Mutations in a minibinder against GrdX

The target was the GrdX protein from Bacillota.

Target sequence: MKELIVTNNPLVNEKFNAVMDVEYREVDFLGILEVMRDRIHSGHKLLTHPLSSSLKPNETPYKSAILSAKSFGSVDFESLSIIESSIESTKKFQRDKKTPNWSPNCLEDFQVIDSSVIEQAVDMKKHM

Starting minibinder: SPERVAELRARYDRLTERARAALSEEEFEDLEAQAFYVGRRRFEIEAGVKFEDMTDEDFERFLEPFVNLYEDMVEAFINQ

Here is the predicted structure of the unmutated complex.
């Protein structure tokens, strides 16, 4: 039984699909937060925070999160509060500034940074 | 190589002049903060070294990819 990764990042899907449960969706930043919210409503808990304080949700197109493998049979309020706040913040940033038309190299950099957050989180769990 | 570092710093300065001419101060500060964050994180991931532990040799290896990234980001901000 492995934790669930929810991601729109193709690099995360490629690196983790064989070893974890990965829900990969080809959707934008707001869309993947909404997929995470659906899983929280199904009783899964957030194990990572969906927004980085250093990358703005209107600038990076990619986001991944780890959710609990187990559904707890009810909605985790803390997870729901975090994801709703993240969605609202994303809508505000995207309304204020559109995402730049990034070069392929920039897109790769954003993918690598998002993947590294997940990789670190997976490594920490191995040591627990 | 001091000559290589000086060349890259001059290139960075010219890119900064371009960005400041085309962007508001708030837009430029946002661009610069994002470029440094992405550049630093990308180097740390590839080199396996924390930013605070960089040697002078690490800095030279960081600088060229960073200036290339900065150019791409300047272009993206100016053309949006």
């Amino acid at each position: 039984m492995k934790e669930l990764i929810v991601t729109n990042n193709p690099l995360v899907n490629e690196k983790f699909n064989a070893v974890m449960d990965v829900e990969y969706r080809e959707v934008d930043f707001l869309g993947i937060l909404e997929v995470m919210r659906d899983r929280i409503h199904s009783g899964h808990k957030l194990l990572t925070h969906p927004l980085s304080s250093s990358l703005k949700p209107n600038e990076t197109p990619y986001k991944s999160a780890i959710l609990s493998a187990k559904s707890f049979g009810s909605v985790d309020f803390e997870s729901l509060s975090i994801i709703e706040s993240s969605i609202e913040s994303t809508k505000k940033f995207q309304r204020d500034k559109k995402t730049p038309n990034w070069s392929p190299n920039c897109l790769e950099d954003f993918q690598v940074i998002d993947s590294s957050v997940i990789e670190q989180a997976v490594d920490m769990k191995k040591h627990m | 190589s001091p000559e290589r570092v000086a060349e890259l710093r001059a290139r960075y300065d010219r890119l900064t002049e371009r960005a400041r001419a085309a962007l508001s101060e708030e837009e430029f500060e946002d661009l610069e903060a994002q470029a440094f964050y992405v550049g630093r994180r990308r180097f740390e991931i590839e080199a396996g070294v924390k930013f605070e532990d960089m040697t002078d040799e690490d800095f030279e290896r960081f600088l060229e990819p960073f200036v290339n990234l900065y150019e791409d980001m300047v272009e993206a901000f100016i053309n949006q």

Nothing was measured, and every structure and outcome described here was predicted by computer.

The first candidate carried Val38Ile in the binder's second helix. In silico, this mutation lowered affinity for the target. Valine had rested against target Asp109, Phe110 and Ile113. Isoleucine kept these neighbours and reached target Leu55, but binder Ile45 lost its contact with Ile113, suggesting that the extra carbon disturbed the packing nearby. The starting design remained the incumbent.

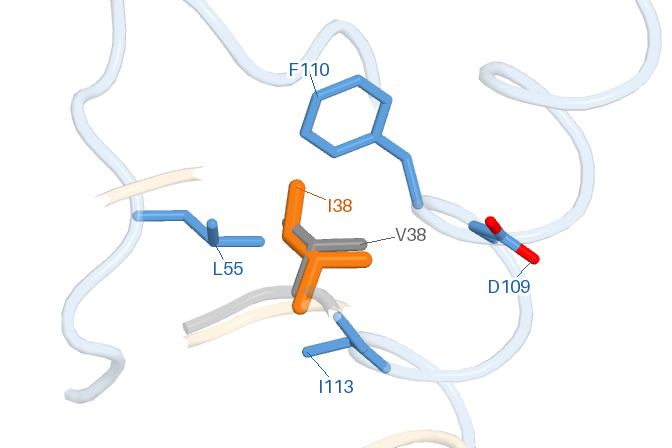
Val38Ile is shown with the old side chain gray, the new one orange, and target Leu55, Asp109, Phe110 and Ile113 blue. Here and below, any dashes link polar atoms that lie close in one sampled model; the text follows the consensus of the predictions, so the two can differ.

The predicted grip of the Arg41Leu variant loosened greatly. Both side chains lay against target Ile113 from the second helix, so the contacts did not explain the loss. Arginine's length or charge may have mattered.

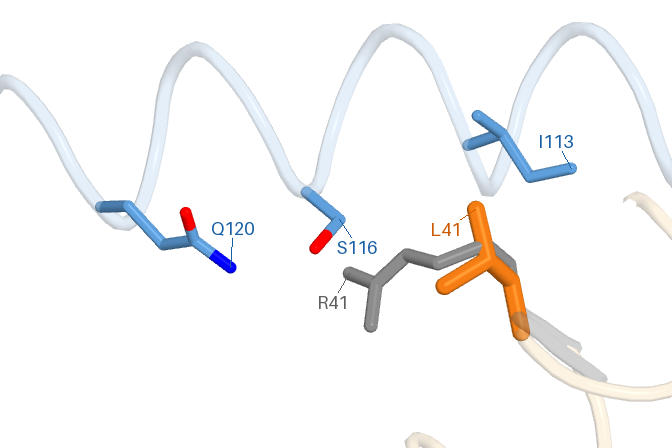
Arg41Leu is shown beside target Ile113, Ser116 and Gln120.

With Ala76Leu, in the third helix, the modelled association deteriorated sharply. Alanine had sat against target Trp102, whereas the leucine variant could not be placed reliably on the target. There may have been little room for more than a methyl group beside the indole ring.

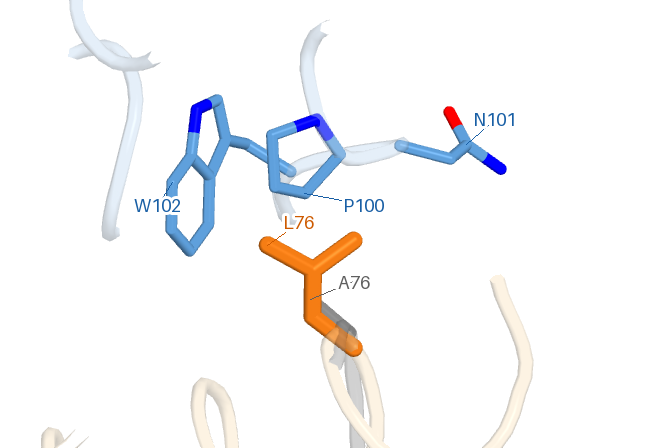
Ala76Leu is overlaid on the incumbent's pose near target Pro100, Asn101 and Trp102.

Arg42Trp was computed to lower affinity severely. From the second helix, arginine had formed salt bridges with target Glu108 and Asp109 and leaned on Val112. Tryptophan, bulky and neutral, could not pair with those acids, which probably contributed to the lack of a dependable binding mode.

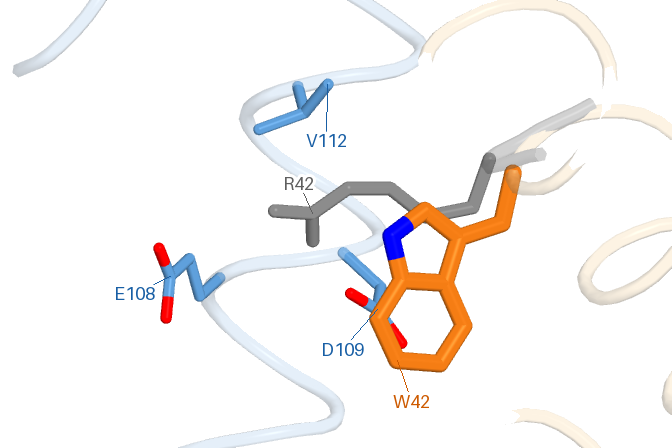
Arg42Trp is overlaid on the incumbent's pose beside target Glu108, Asp109 and Val112.

The modelled grip of the Arg41Glu/Asp72Arg variant was far looser. Binder Arg41 had touched target Ile113, while Asp72, in the binder's third helix, had hydrogen-bonded to target Ser103. With both charges reversed, the complex became uncertain, and neither mutation could be blamed alone.

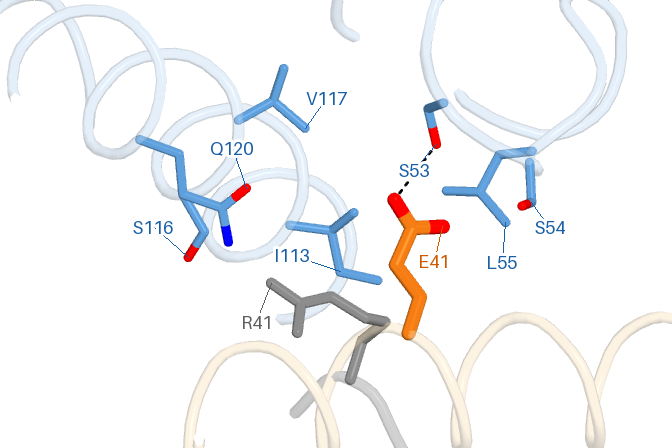
Arg41Glu is shown among target residues including Ser54, Leu55, Ile113 and Ser116.

With Ala22Ser, the predicted association improved. Neither residue at this first-helix position made lasting contact with the target, although binder Phe77 and Gln80 now met target Pro100. The benefit was presumably indirect, perhaps a small adjustment of the helices. This candidate became the incumbent.

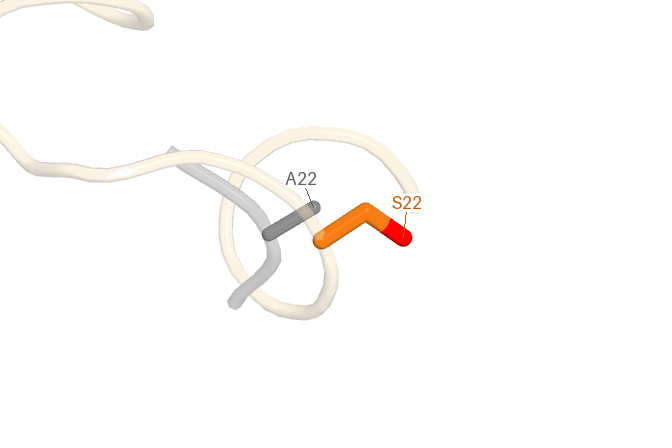
Ala22Ser is shown with no target residue near enough to draw.

In silico, Ala76Arg reduced affinity steeply. A long, charged side chain replaced the methyl group beside target Trp102, and no convincing complex emerged. As with leucine, crowding was a plausible cause.

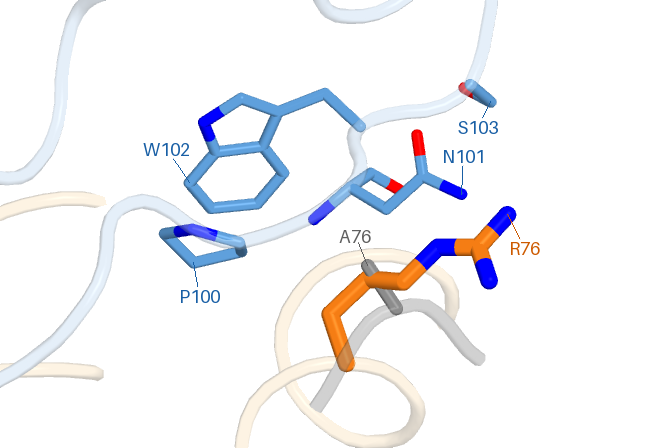
Ala76Arg is shown near target Pro100, Asn101, Trp102 and Ser103.

The computed grip of the Arg42Asn/Ile45Gln variant slackened greatly. In the incumbent, Arg42 paired with target Asp109, and Ile45, a helical turn away, lay across target Val112, Ile113 and Ser116. The two amides removed a positive charge and a hydrophobic surface together, and either loss might have accounted for the binder's uncertain placement.

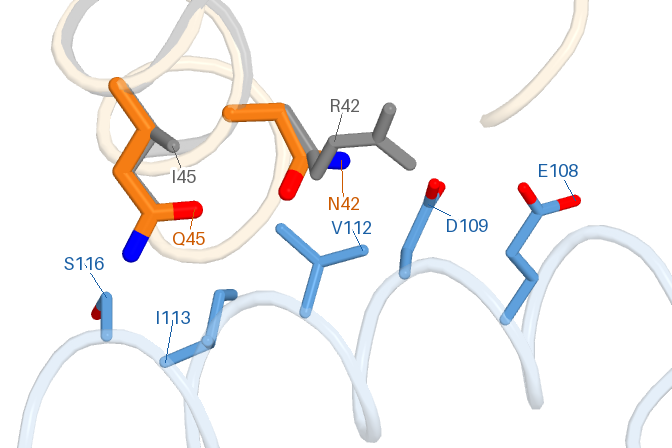
Arg42Asn/Ile45Gln is overlaid on the incumbent's pose beside target Glu108, Asp109, Val112, Ile113 and Ser116.

With Glu27Asp/Glu46Asp, both in the second helix, the modelled association strengthened. Binder Glu27 had only grazed target Lys97, but the shorter aspartate formed a salt bridge with it. Position 46 had no persistent target contact before or after. A better-placed carboxylate was one possible explanation, though the mutations were never tested separately. Both passed into the new incumbent.

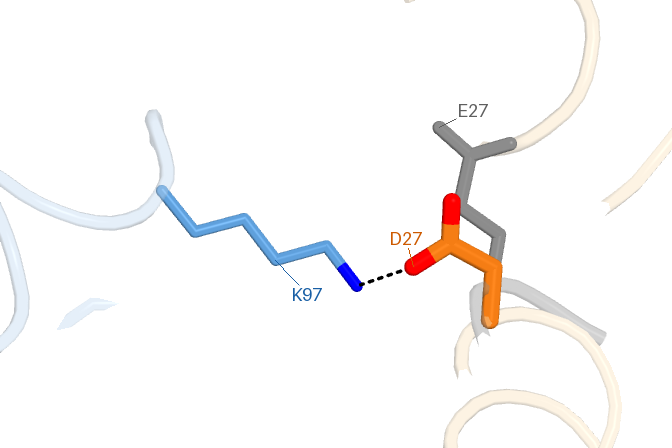
Glu27Asp is shown beside target Lys97.

Arg42Lys was predicted to lower affinity greatly. Lysine preserved the salt bridge to target Asp109 and the contact with Val112, while binder Val38 lost touch with Asp109. So small a difference hardly explained the outcome. Positive charge alone appeared insufficient here, perhaps because arginine's broad guanidinium group offers hydrogen-bonding arrangements that an amine cannot.

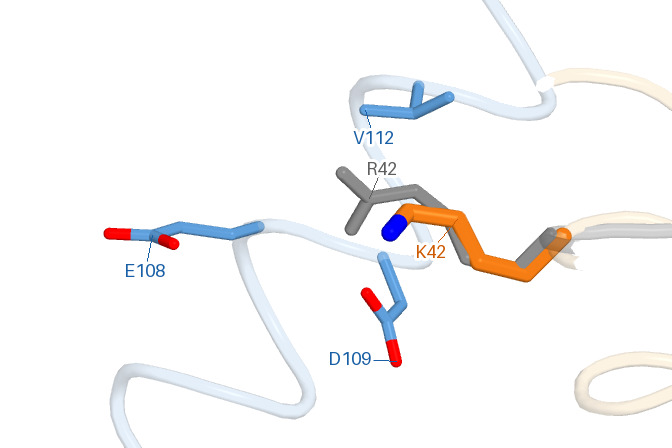
Arg42Lys is shown with target Glu108, Asp109 and Val112.

The expected grip of the Asp30Val/Met73Ile variant weakened drastically. Binder Asp30, in the second helix, had formed salt bridges with target Lys56 and Lys97 despite lying near the like charge of Glu59. Binder Met73, in the third, had rested on target Trp102. The variant found no trustworthy position, which could have reflected the missing charge, the exchange of flexible methionine for a branched residue, or both.

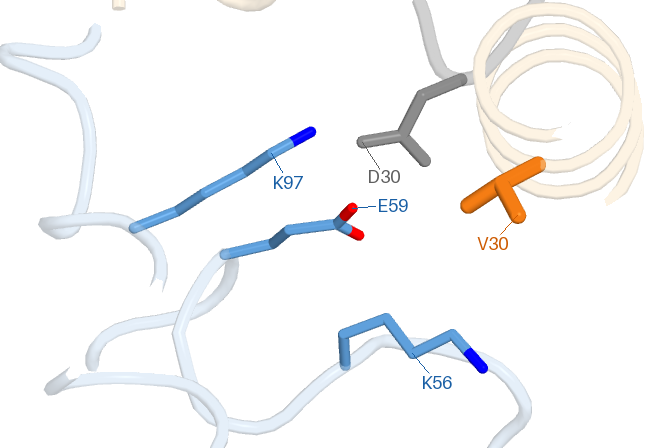
Asp30Val is shown with target Lys56, Glu59 and Lys97.

With Ala76Tyr, the computed association became much poorer. Tyrosine gave up alanine's contact with target Trp102 and merely brushed Asn101, while binder Asp72 no longer packed against target Ser103. The large ring apparently could not settle where the methyl group had been.

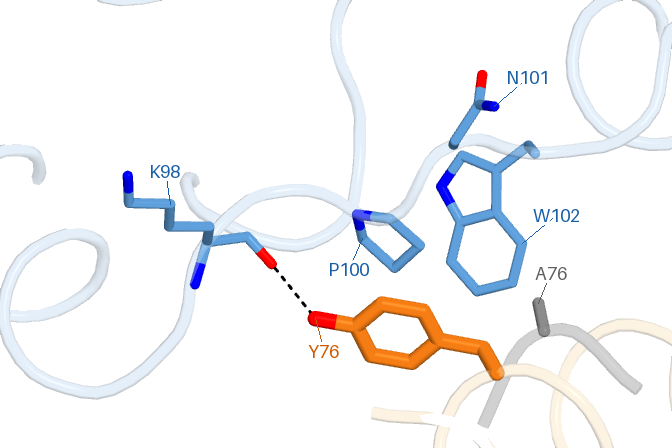
Ala76Tyr is shown near target Lys98, Pro100, Asn101 and Trp102.

In silico, Gln34Leu raised affinity for the target. The second-helix glutamine had lain against target Glu59 and Trp102, and leucine retained both while reaching Phe110. Binder Met73 also gained target Cys106, and binder Asp30 was no longer close to the negative charge of Glu59. A nonpolar side chain probably suited the aromatic surroundings better than an amide. This candidate replaced the incumbent.

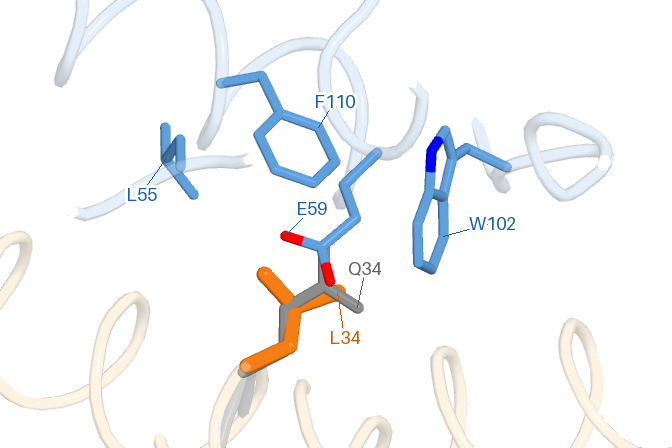
Gln34Leu is shown among target Leu55, Glu59, Trp102 and Phe110.

The predicted grip of the Tyr37Phe/Ala76Asn variant loosened. In the second helix, phenylalanine covered target Ser54 and Leu55 as tyrosine had, and in the third, asparagine still touched target Trp102. Although binder Gln80 gained target Pro100, binder Asp72 lost its hydrogen bond to target Ser103, and binder Glu26 lost a salt bridge to target Lys97. The effects of the missing hydroxyl and the added amide could not be separated.

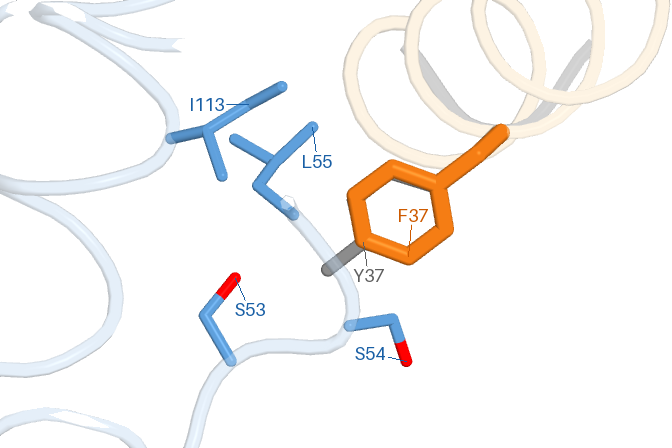
Tyr37Phe is shown beside target Ser53, Ser54, Leu55 and Ile113.

With Met73Val/Ala76Leu, the modelled association deteriorated severely. Methionine had spanned target Trp102, Cys106 and Phe110, but the shorter valine scarcely reached Trp102. Leucine met target Pro100, Asn101 and Trp102, while binder Phe77 lost its contact with that tryptophan. Since Ala76Leu had already fared badly alone, the cost of the valine remained unclear.

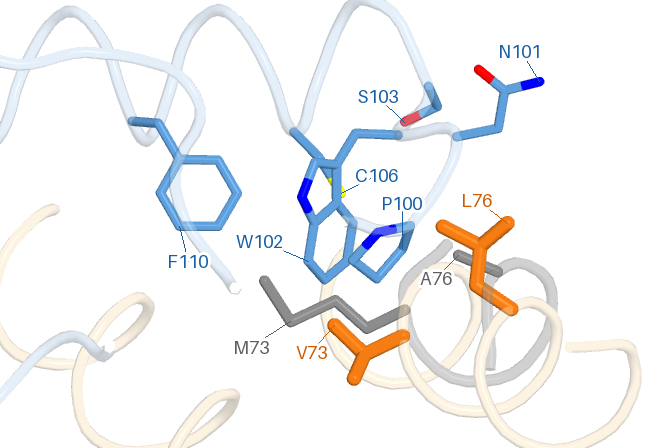
Met73Val/Ala76Leu is shown with target residues including Pro100, Trp102, Cys106 and Phe110.

Ile45Glu/Ala76Gly was computed to lower affinity. Glutamate surrendered isoleucine's packing against target Val112, Ile113 and Ser116 and brought a negative charge near target Glu119. Glycine exchanged the contact with target Trp102 for a backbone hydrogen bond to Asn101. Among other shifts, binder Arg41 gained a hydrogen bond to target Ser116, and binder Asp27 lost its salt bridge. Lost contacts and repulsion plausibly outweighed the new bonds, though neither mutation was isolated.

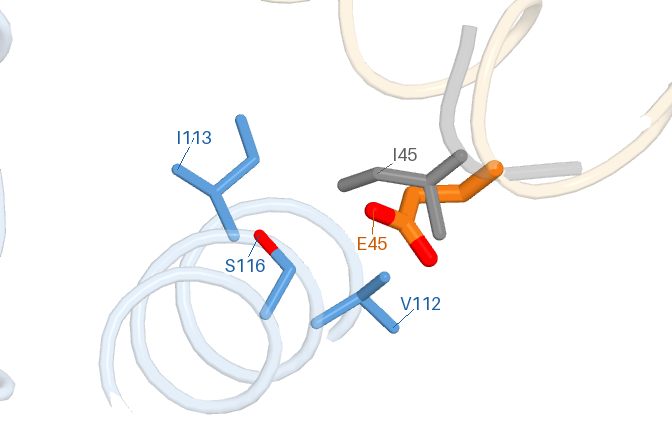
Ile45Glu is shown beside target Val112, Ile113 and Ser116.

The best design overall carried Ala22Ser/Glu27Asp/Gln34Leu/Glu46Asp. Its interface was modelled with confidence, and it was predicted to bind far better than the starting design.

Final minibinder: SPERVAELRARYDRLTERARASLSEEDFEDLEALAFYVGRRRFEIDAGVKFEDMTDEDFERFLEPFVNLYEDMVEAFINQ

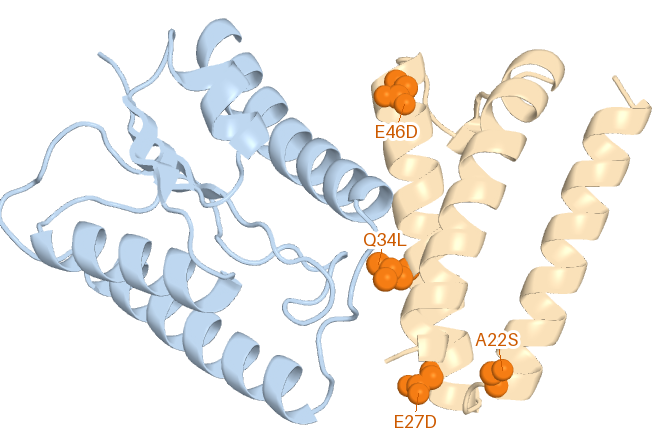
The final complex is shown with the target pale blue, the binder pale orange, and the mutated side chains as orange spheres.

The predictions favoured a binder whose second and third helices covered the target's nonpolar surface, with complementary charges alongside. Binder position 34 did better with leucine than glutamine against target Trp102 and Phe110, and binder Met73, Ala76 and Phe77 also gathered around that tryptophan. Binder Val38, Arg41 and Ile45 lined the target helix around Ile113, while the ring of binder Tyr37 covered target Ser54 and Leu55. The favoured polar arrangement placed acids at binder positions 26, 27 and 30 facing target Lys97, with Asp30 also reaching target Lys56. It kept arginine at binder position 42 opposite target Asp109, and aspartate at 72 beside target Ser103.

The predictions argued most clearly against bulky residues at binder position 76, leucine at 41, and replacement of Arg42, even by lysine. Isoleucine at 38 carried a smaller penalty. Polar residues at 45, branched residues at 73, and loss of the acids at 30 or 72 also appeared unfavourable, although that evidence came only from paired mutations.